Engineer: The target is the signal recognition particle receptor FtsY from Thermoproteaceae: MFDKLKNAFKSLTNTIVNSITTTELSEDKLNEIRDELFMQLVESDVAVDVADAISNAIVNYLRGLKVPRFGDKESVIKNGIIDIMSKLFSDIPDVDFMSEVIRLLQMKKPVVLLFLGPNGYGKTTTIAKITHQLMKRGYTAVWAAADTYRAGAIEQLEGHATKLGVRVIKHGYGSDPAAVAYDAINHAKVRGIDYVMIDTAGRMHTDINLMNELSKIQRVSRPDLSIFIADALLGNEALDIAKYYSKYVKIDGLIVTKVDAYPKGGAILTFLYELKKPIYFLGVGQGYDDLRPFSKAEFFRQLIL

The starting minibinder is: NERLERIKRLHKKFKKLGGLLFLETLQEMIDKAIEAAIESGGEDDAEALEEYEELAEQVREAREEAKEAERRQ

Predicted starting complex, target first:
Amino acid sequence: MFDKLKNAFKSLTNTIVNSITTTELSEDKLNEIRDELFMQLVESDVAVDVADAISNAIVNYLRGLKVPRFGDKESVIKNGIIDIMSKLFSDIPDVDFMSEVIRLLQMKKPVVLLFLGPNGYGKTTTIAKITHQLMKRGYTAVWAAADTYRAGAIEQLEGHATKLGVRVIKHGYGSDPAAVAYDAINHAKVRGIDYVMIDTAGRMHTDINLMNELSKIQRVSRPDLSIFIADALLGNEALDIAKYYSKYVKIDGLIVTKVDAYPKGGAILTFLYELKKPIYFLGVGQGYDDLRPFSKAEFFRQLIL
Amino acid sequence: NERLERIKRLHKKFKKLGGLLFLETLQEMIDKAIEAAIESGGEDDAEALEEYEELAEQVREAREEAKEAERRQ
Repeated sequence: MFDKLKNAFKSLTNTIVNSITTTELSEDKLNEIRDELFMQLVESDVAVDVADAISNAIVNYLRGLKVPRFGDKESVIKNGIIDIMSKLFSDIPDVDFMSEVIRLLQMKKPVVLLFLGPNGYGKTTTIAKITHQLMKRGYTAVWAAADTYRAGAIEQLEGHATKLGVRVIKHGYGSDPAAVAYDAINHAKVRGIDYVMIDTAGRMHTDINLMNELSKIQRVSRPDLSIFIADALLGNEALDIAKYYSKYVKIDGLIVTKVDAYPKGGAILTFLYELKKPIYFLGVGQGYDDLRPFSKAEFFRQLIL
Repeated sequence: NERLERIKRLHKKFKKLGGLLFLETLQEMIDKAIEAAIESGGEDDAEALEEYEELAEQVREAREEAKEAERRQ
């Protein structure tokens, strides 16, 4: 997983170890390192301005760097690179999703979770995966079928709900999505249900009617978290769509899907840097257990160590 | 101008490697450099602007050739 991005950092580390002495690296060597890292990051699906920021930050760290003649040069360099990456991304929160939604449940019931994103990004499956984790911990959930226009959307959601034993609140096709969300919240209040998961439409991202629909759902349901589902395979396209959604609805965090089919890895860095939102999970397969918590620290260690 | 010199180095490397990804990357970098030069209005940036526009033309031509080559596959 992330093999292309890992290889970029492995190549970087090897170059530095082979080039560094007790003296400073020359500016010519620093420019060579900068350009090579930049090219490898772009090849790994890192957006141009993010690859530029990373390559510049690492070269600035290397300027003036000396390591002892004896000792573990590789470890010093790897830890230094991890520290630079951590600093570069330090303005982005890390949020343990399960801890956060359990904390929110102590303050109010139900906790309302709104799921946003285009068709085909894995939104419905992600709702099921999160619900599976909540139910394993003894919590209850109900789903709102607020994708009321796309053929098969309600049936897809119900298929997952049957497998998990979860109730779906629906009004039928053509119904007002905000009313479906409102009714699911009221159902949860009356029944003492812990979580409401709202599945929404994901038709064409430039559709202003969709954005107005999503904005209305958000105003009516007042979700505790609004979560954007980003398809890792679509890279910059997924980023552009997320930015477009952000003009009309609040996004609190991301879940990045299809990571198991994504050897490049660079889109994760791009999403973190450009959106400045926490990533809660990575979707790493088709099973309900195939949802992995995300941590920036673990991610940088995985890339560099 | 450090930005201009970096773009020139990358352009030379990308000419040797070819490929649509790197040409599109270089075009994006040049476009951003042009925008920055226009916004700043400084003398050094004004001189660099002519070089950026010349590089942009060369890269656009190479991109069109690369797109044509891909269509033949």

Analyst: Every structure and binding outcome here is predicted rather than measured.

Engineer: If the binder takes L21→V, is that worth keeping?

Analyst: No, predicted binding declines. L21, in the binder's second helix, rests against target V42 and E43. With valine, the candidate has no reliable placement on the target, perhaps because the shorter side chain cannot reach that patch. L21 stays.

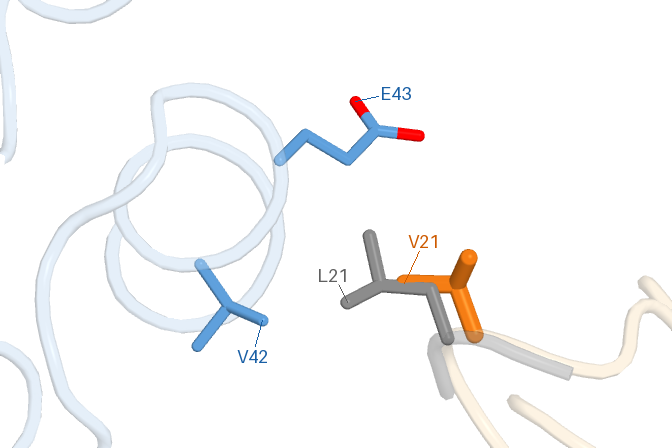
L21→V beside target V42 and E43, with the old side chain gray, the new one orange and target residues blue. In every panel, a dashed line is a polar contact in that particular model; the text counts only contacts that most of the models share.

Engineer: Briefly, what is the expected effect of R6→F?

Analyst: It is expected to enhance binding. In the first helix, R6 forms salt bridges with target D35 and D52, hydrogen bonds to S55 and touches R34. Phenylalanine gives up the polar links and lies against target R34, D35 and F38, while binder R3 takes over the bridge to D52. The ring probably adds close packing while its neighbour preserves the charge pairing. F6 enters the working design.

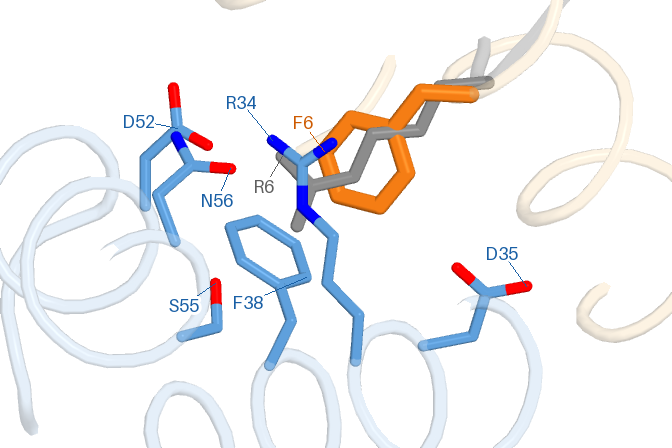
R6→F among target R34, D35, F38, D52 and S55.

Engineer: What is the effect of F6→K + L10→Y?

Analyst: Negative, and strongly so in the prediction. Binder F6 and L10 both cover target D35 and F38, with L10 also reaching M39. The candidate has no convincing bound arrangement. Lysine removes a ring and tyrosine adds bulk, but their effects cannot be separated here. Neither is kept.

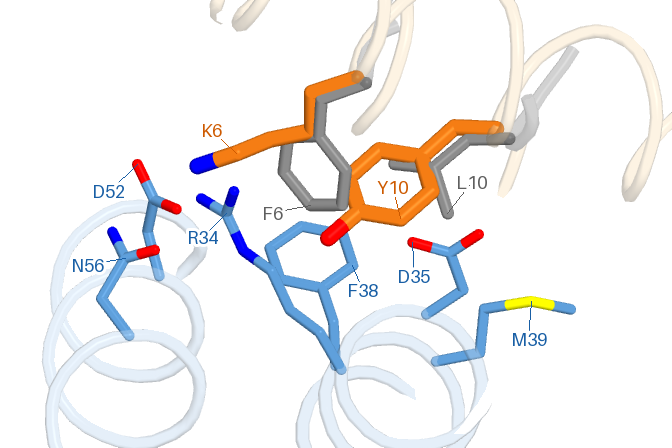
F6→K + L10→Y laid onto the earlier design's pose, near target R34, D35, F38 and M39.

Engineer: With L10→N alone, would you call the binder stronger or weaker?

Analyst: Much weaker, as modelled. Leucine's contacts with target D35, F38 and M39 give way to an uncertain pose. Asparagine is similar in size but polar, which suggests that this spot needs a hydrophobic side chain. L10 stays.

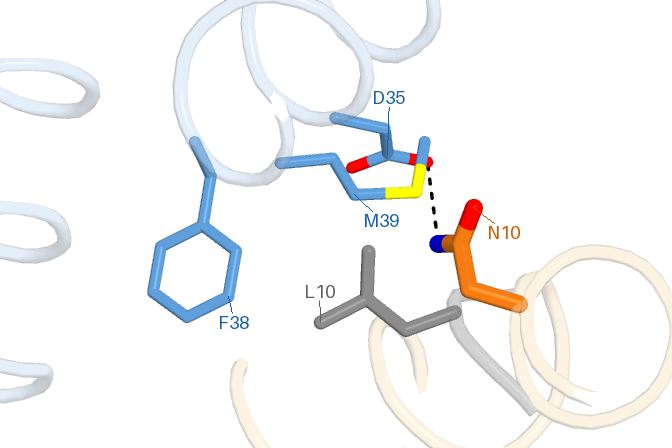
L10→N beside target D35, F38 and M39.

Engineer: I'm thinking about L21→Y. Worth it?

Analyst: Probably not; binding is predicted to fall sharply. Leucine fits against target V42 and E43, whereas the tyrosine candidate cannot be placed with confidence. Since valine also does worse, shape seems to matter more than added surface. The edit is dropped.

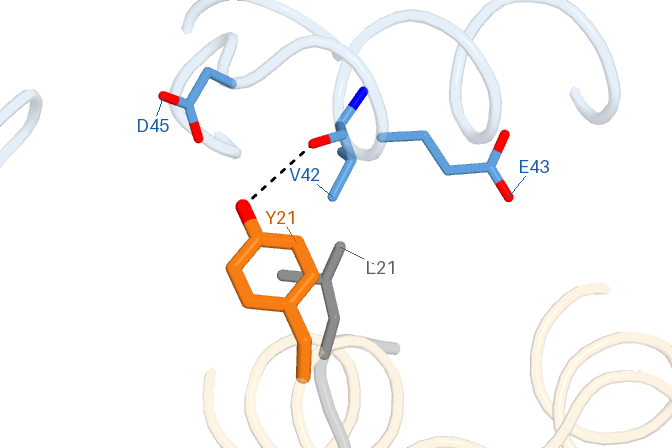
L21→Y near target V42, E43 and D45.

Engineer: What happens when the binder carries L21→A?

Analyst: Predicted binding deteriorates. Alanine keeps no lasting hold on target V42 or E43, and binder K13 and F22 lose touch with target M39 and V42, respectively. A methyl group is probably too short to support this part of the interface. The working design keeps leucine.

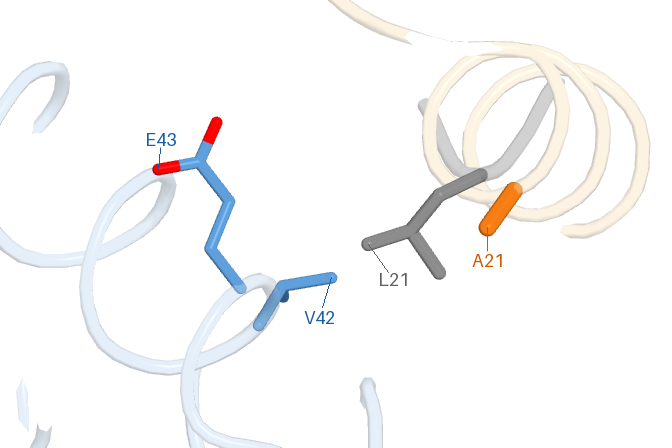
L21→A beside target V42 and E43.

Engineer: Would T25→A + M29→L be worth keeping?

Analyst: Yes, computed binding improves. In the second helix, T25 touches target F38, V42 and V48, while alanine retains only V42. L29 keeps methionine's contacts with target F38 and V48 and adds D52. Binder K32 gains a salt bridge to target D49, although binder E28 also comes near that like charge. The pair may let the helix settle better, but neither edit can be credited alone. Both carry forward.

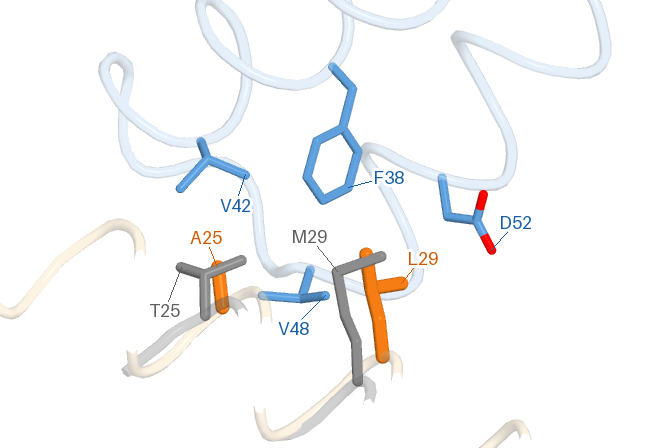
T25→A + M29→L with target F38, V42, V48 and D52.

Engineer: What should I expect from R3→Y, in short?

Analyst: It is expected to diminish binding greatly. R3, in the first helix, pairs with target D52 despite sitting near the positive R34. Tyrosine cannot form that salt bridge, and the candidate finds no dependable pose. The attraction apparently outweighs the nearby repulsion, so R3 stays.

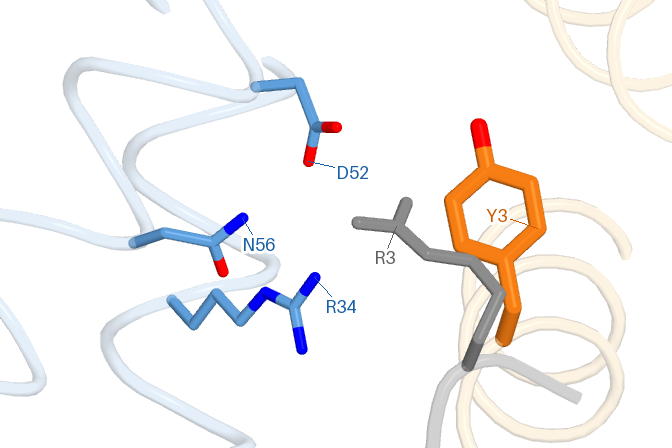
R3→Y near target R34, D52 and N56.

Engineer: And the effect of L10→S?

Analyst: Negative, with a large predicted loss. Leucine lies against target D35, F38 and M39, and with serine the binder's placement becomes doubtful. As with asparagine, a polar group seems a poor cover for the target's phenylalanine and methionine. L10 is retained.

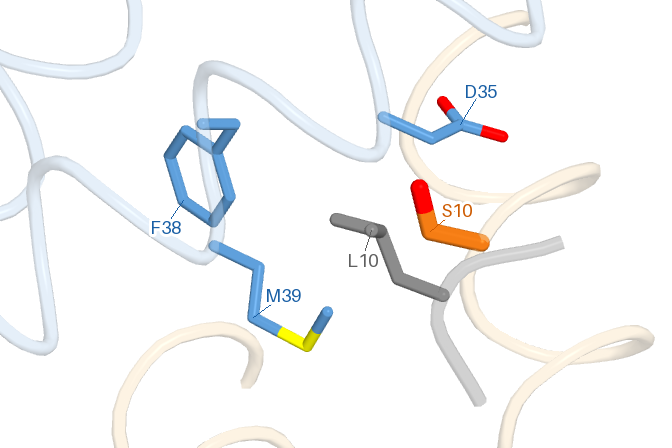
L10→S beside target D35, F38 and M39.

Engineer: Does R9→L + L29→V make a stronger or weaker binder?

Analyst: Far weaker, by prediction. Binder R9 touches target N31 and forms a salt bridge with D35, while binder L29 meets target F38, V48 and D52. No trustworthy complex emerges after the edits. The lost charge on the first helix, the shorter reach from the second, or both could be responsible. Neither edit is adopted.

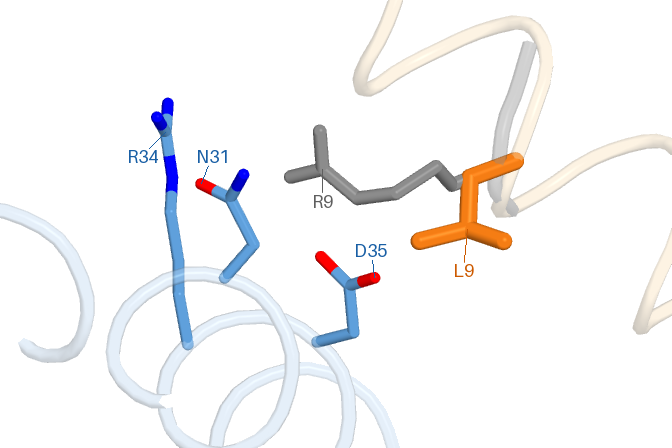
R9→L laid onto the earlier design's pose, near target N31, R34 and D35.

Engineer: How about F6→D? Is it worthwhile?

Analyst: Probably not; a drop in binding is predicted. Aspartate stays against target R34 and forms a salt bridge with it, but loses the ring's contacts with D35 and F38. Binder L10 and F22 also part from target M39 and V42, respectively. The new charge pair apparently cannot repay the lost packing, so F6 stays.

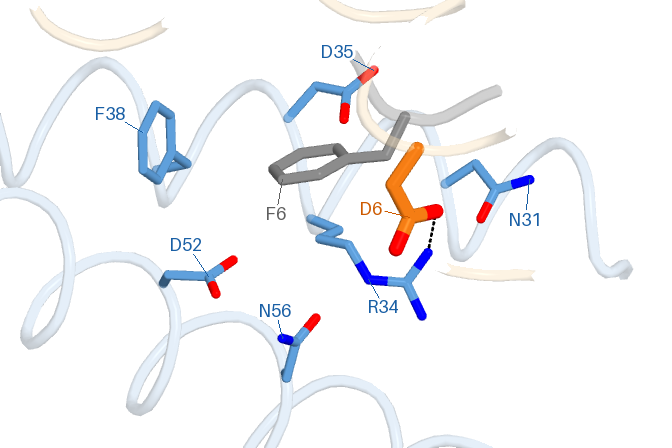
F6→D among target R34, D35, F38 and D52.

Engineer: What happens to binding with L23→Y?

Analyst: It deteriorates badly in the prediction. Neither residue at this second-helix position touches the target consistently. Elsewhere, binder F14 gains target D35 and E36, and the backbone of binder G19 hydrogen bonds to target E43. Meanwhile, binder F6, L10 and L29 lose target D35, M39 and D52, respectively. The larger ring may shift the helices, though the contacts offer no direct explanation. L23 stays.

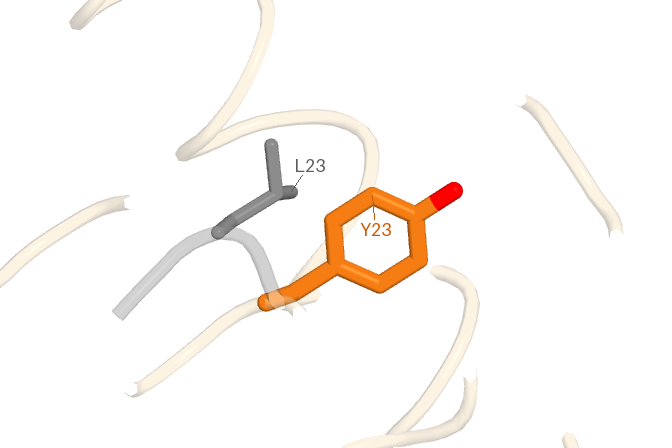
L23→Y, with no target residue close enough to be drawn.

Engineer: If F22→L is made, is it worth keeping?

Analyst: Yes, modelled binding improves. From the second helix, leucine meets target M39, V42 and E43, just as phenylalanine does. Binder K13 moves its salt bridge from target D35 to E36 and picks up M39, which binder L10 releases. Binder F14 also reaches target F38. The smaller hydrophobic side chain may let its neighbours fit better. L22 joins the working design.

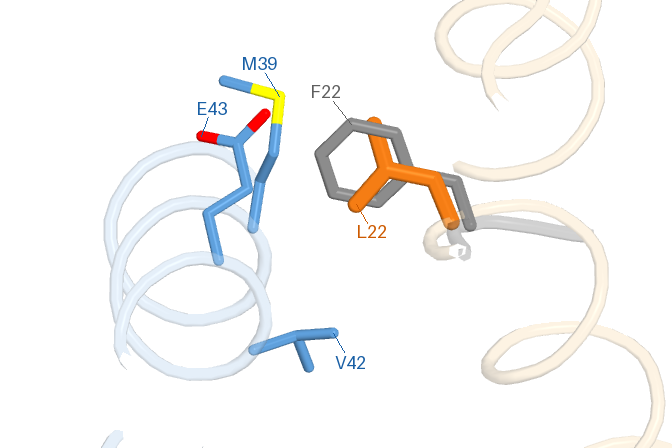
F22→L against target M39, V42 and E43.

Engineer: What is the short answer on R9→Y + L10→R?

Analyst: It is expected to diminish binding severely. Binder R9 hydrogen bonds to target N31 and pairs with D35, while binder L10 covers target D35 and F38. The candidate lacks a credible docked position. Putting a charge at position 10 fits the poor showing of polar residues there, but losing R9 may matter too. Both edits are dropped.

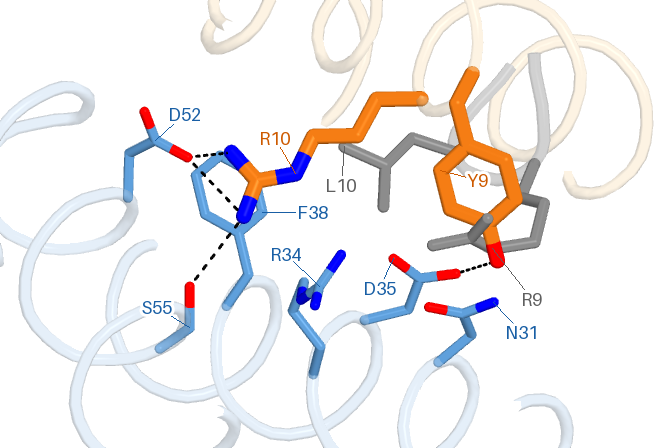
R9→Y + L10→R near target N31, R34, D35 and F38.

Engineer: What does E5→K + G42→D do?

Analyst: Neutral; predicted binding is about the same. Binder position 5 is in the first helix and position 42 is in a loop. Neither engages the target steadily before or after, which probably explains why the charge changes matter little. The working design is unchanged.

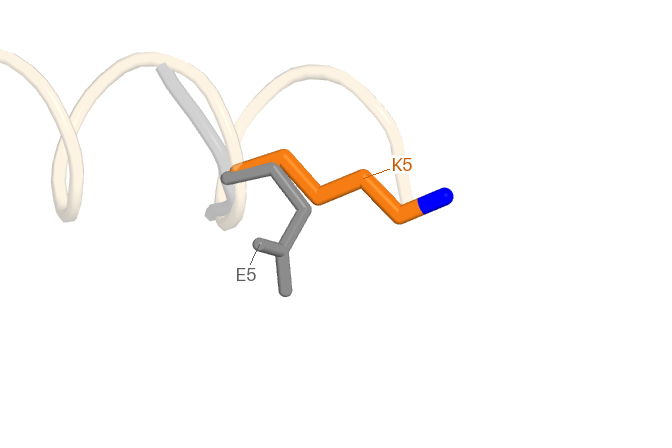
E5→K, with no target residue near enough to be drawn.

Engineer: Would F14→W give a stronger or weaker binder?

Analyst: Weaker, as computed. F14, in the first helix, nestles against target F38 and M39, whereas tryptophan makes no persistent contact. Binder L10 and A25 pick up target M39 and F38, respectively, but the links from binder R9 to target N31, K13 to target E36 and L22 to target V42 are reduced or lost. The larger ring probably does not fit. F14 stays.

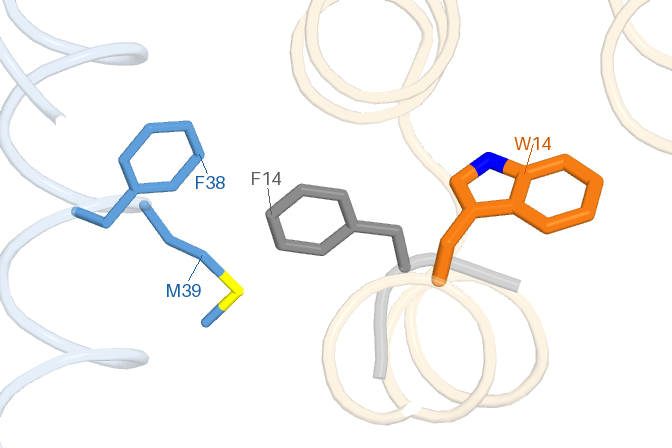
F14→W beside target F38 and M39.

Engineer: Which design comes out best overall?

Analyst: The one carrying R6→F + F22→L + T25→A + M29→L. It is predicted to bind far better than the start, with a confidently modelled interface. Its sequence is: NERLEFIKRLHKKFKKLGGLLLLEALQELIDKAIEAAIESGGEDDAEALEEYEELAEQVREAREEAKEAERRQ

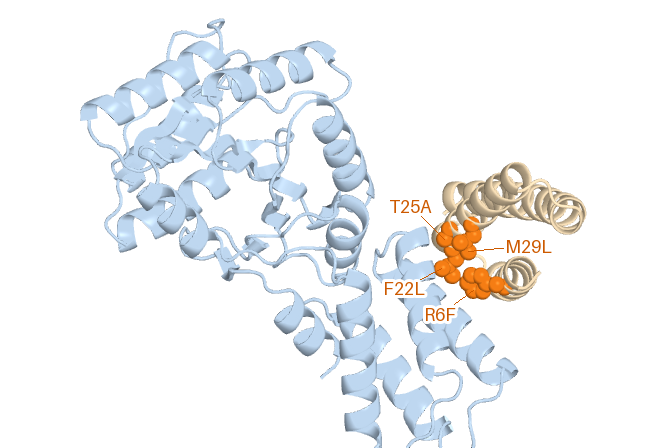
The whole final complex, with the target pale blue, the binder pale orange and the side chains that differ from the start as orange spheres.

Engineer: So what does this target want from a binder?

Analyst: The predictions favor well-fitted hydrophobic side chains over target F38, M39, V42 and V48. The binder's first helix supplies F6, L10 and F14. Its second supplies leucines at 21 and 22, plus A25 and L29, which are supported only as a pair. Around that patch, the favored design sets positive residues against the target's acids: R3 with target D52, R9 with target D35, K13 with target E36 and K32 with target D49. Of those, only R3 is tested by a single edit.

The predictions argue against polar residues at binder position 10, a charge in place of the ring at 6, and losing the arginine at 3. They also disfavor shortening L21, or adding bulk with tryptophan at 14 or tyrosine at 21 or 23, even though position 23 makes no steady contact with the target.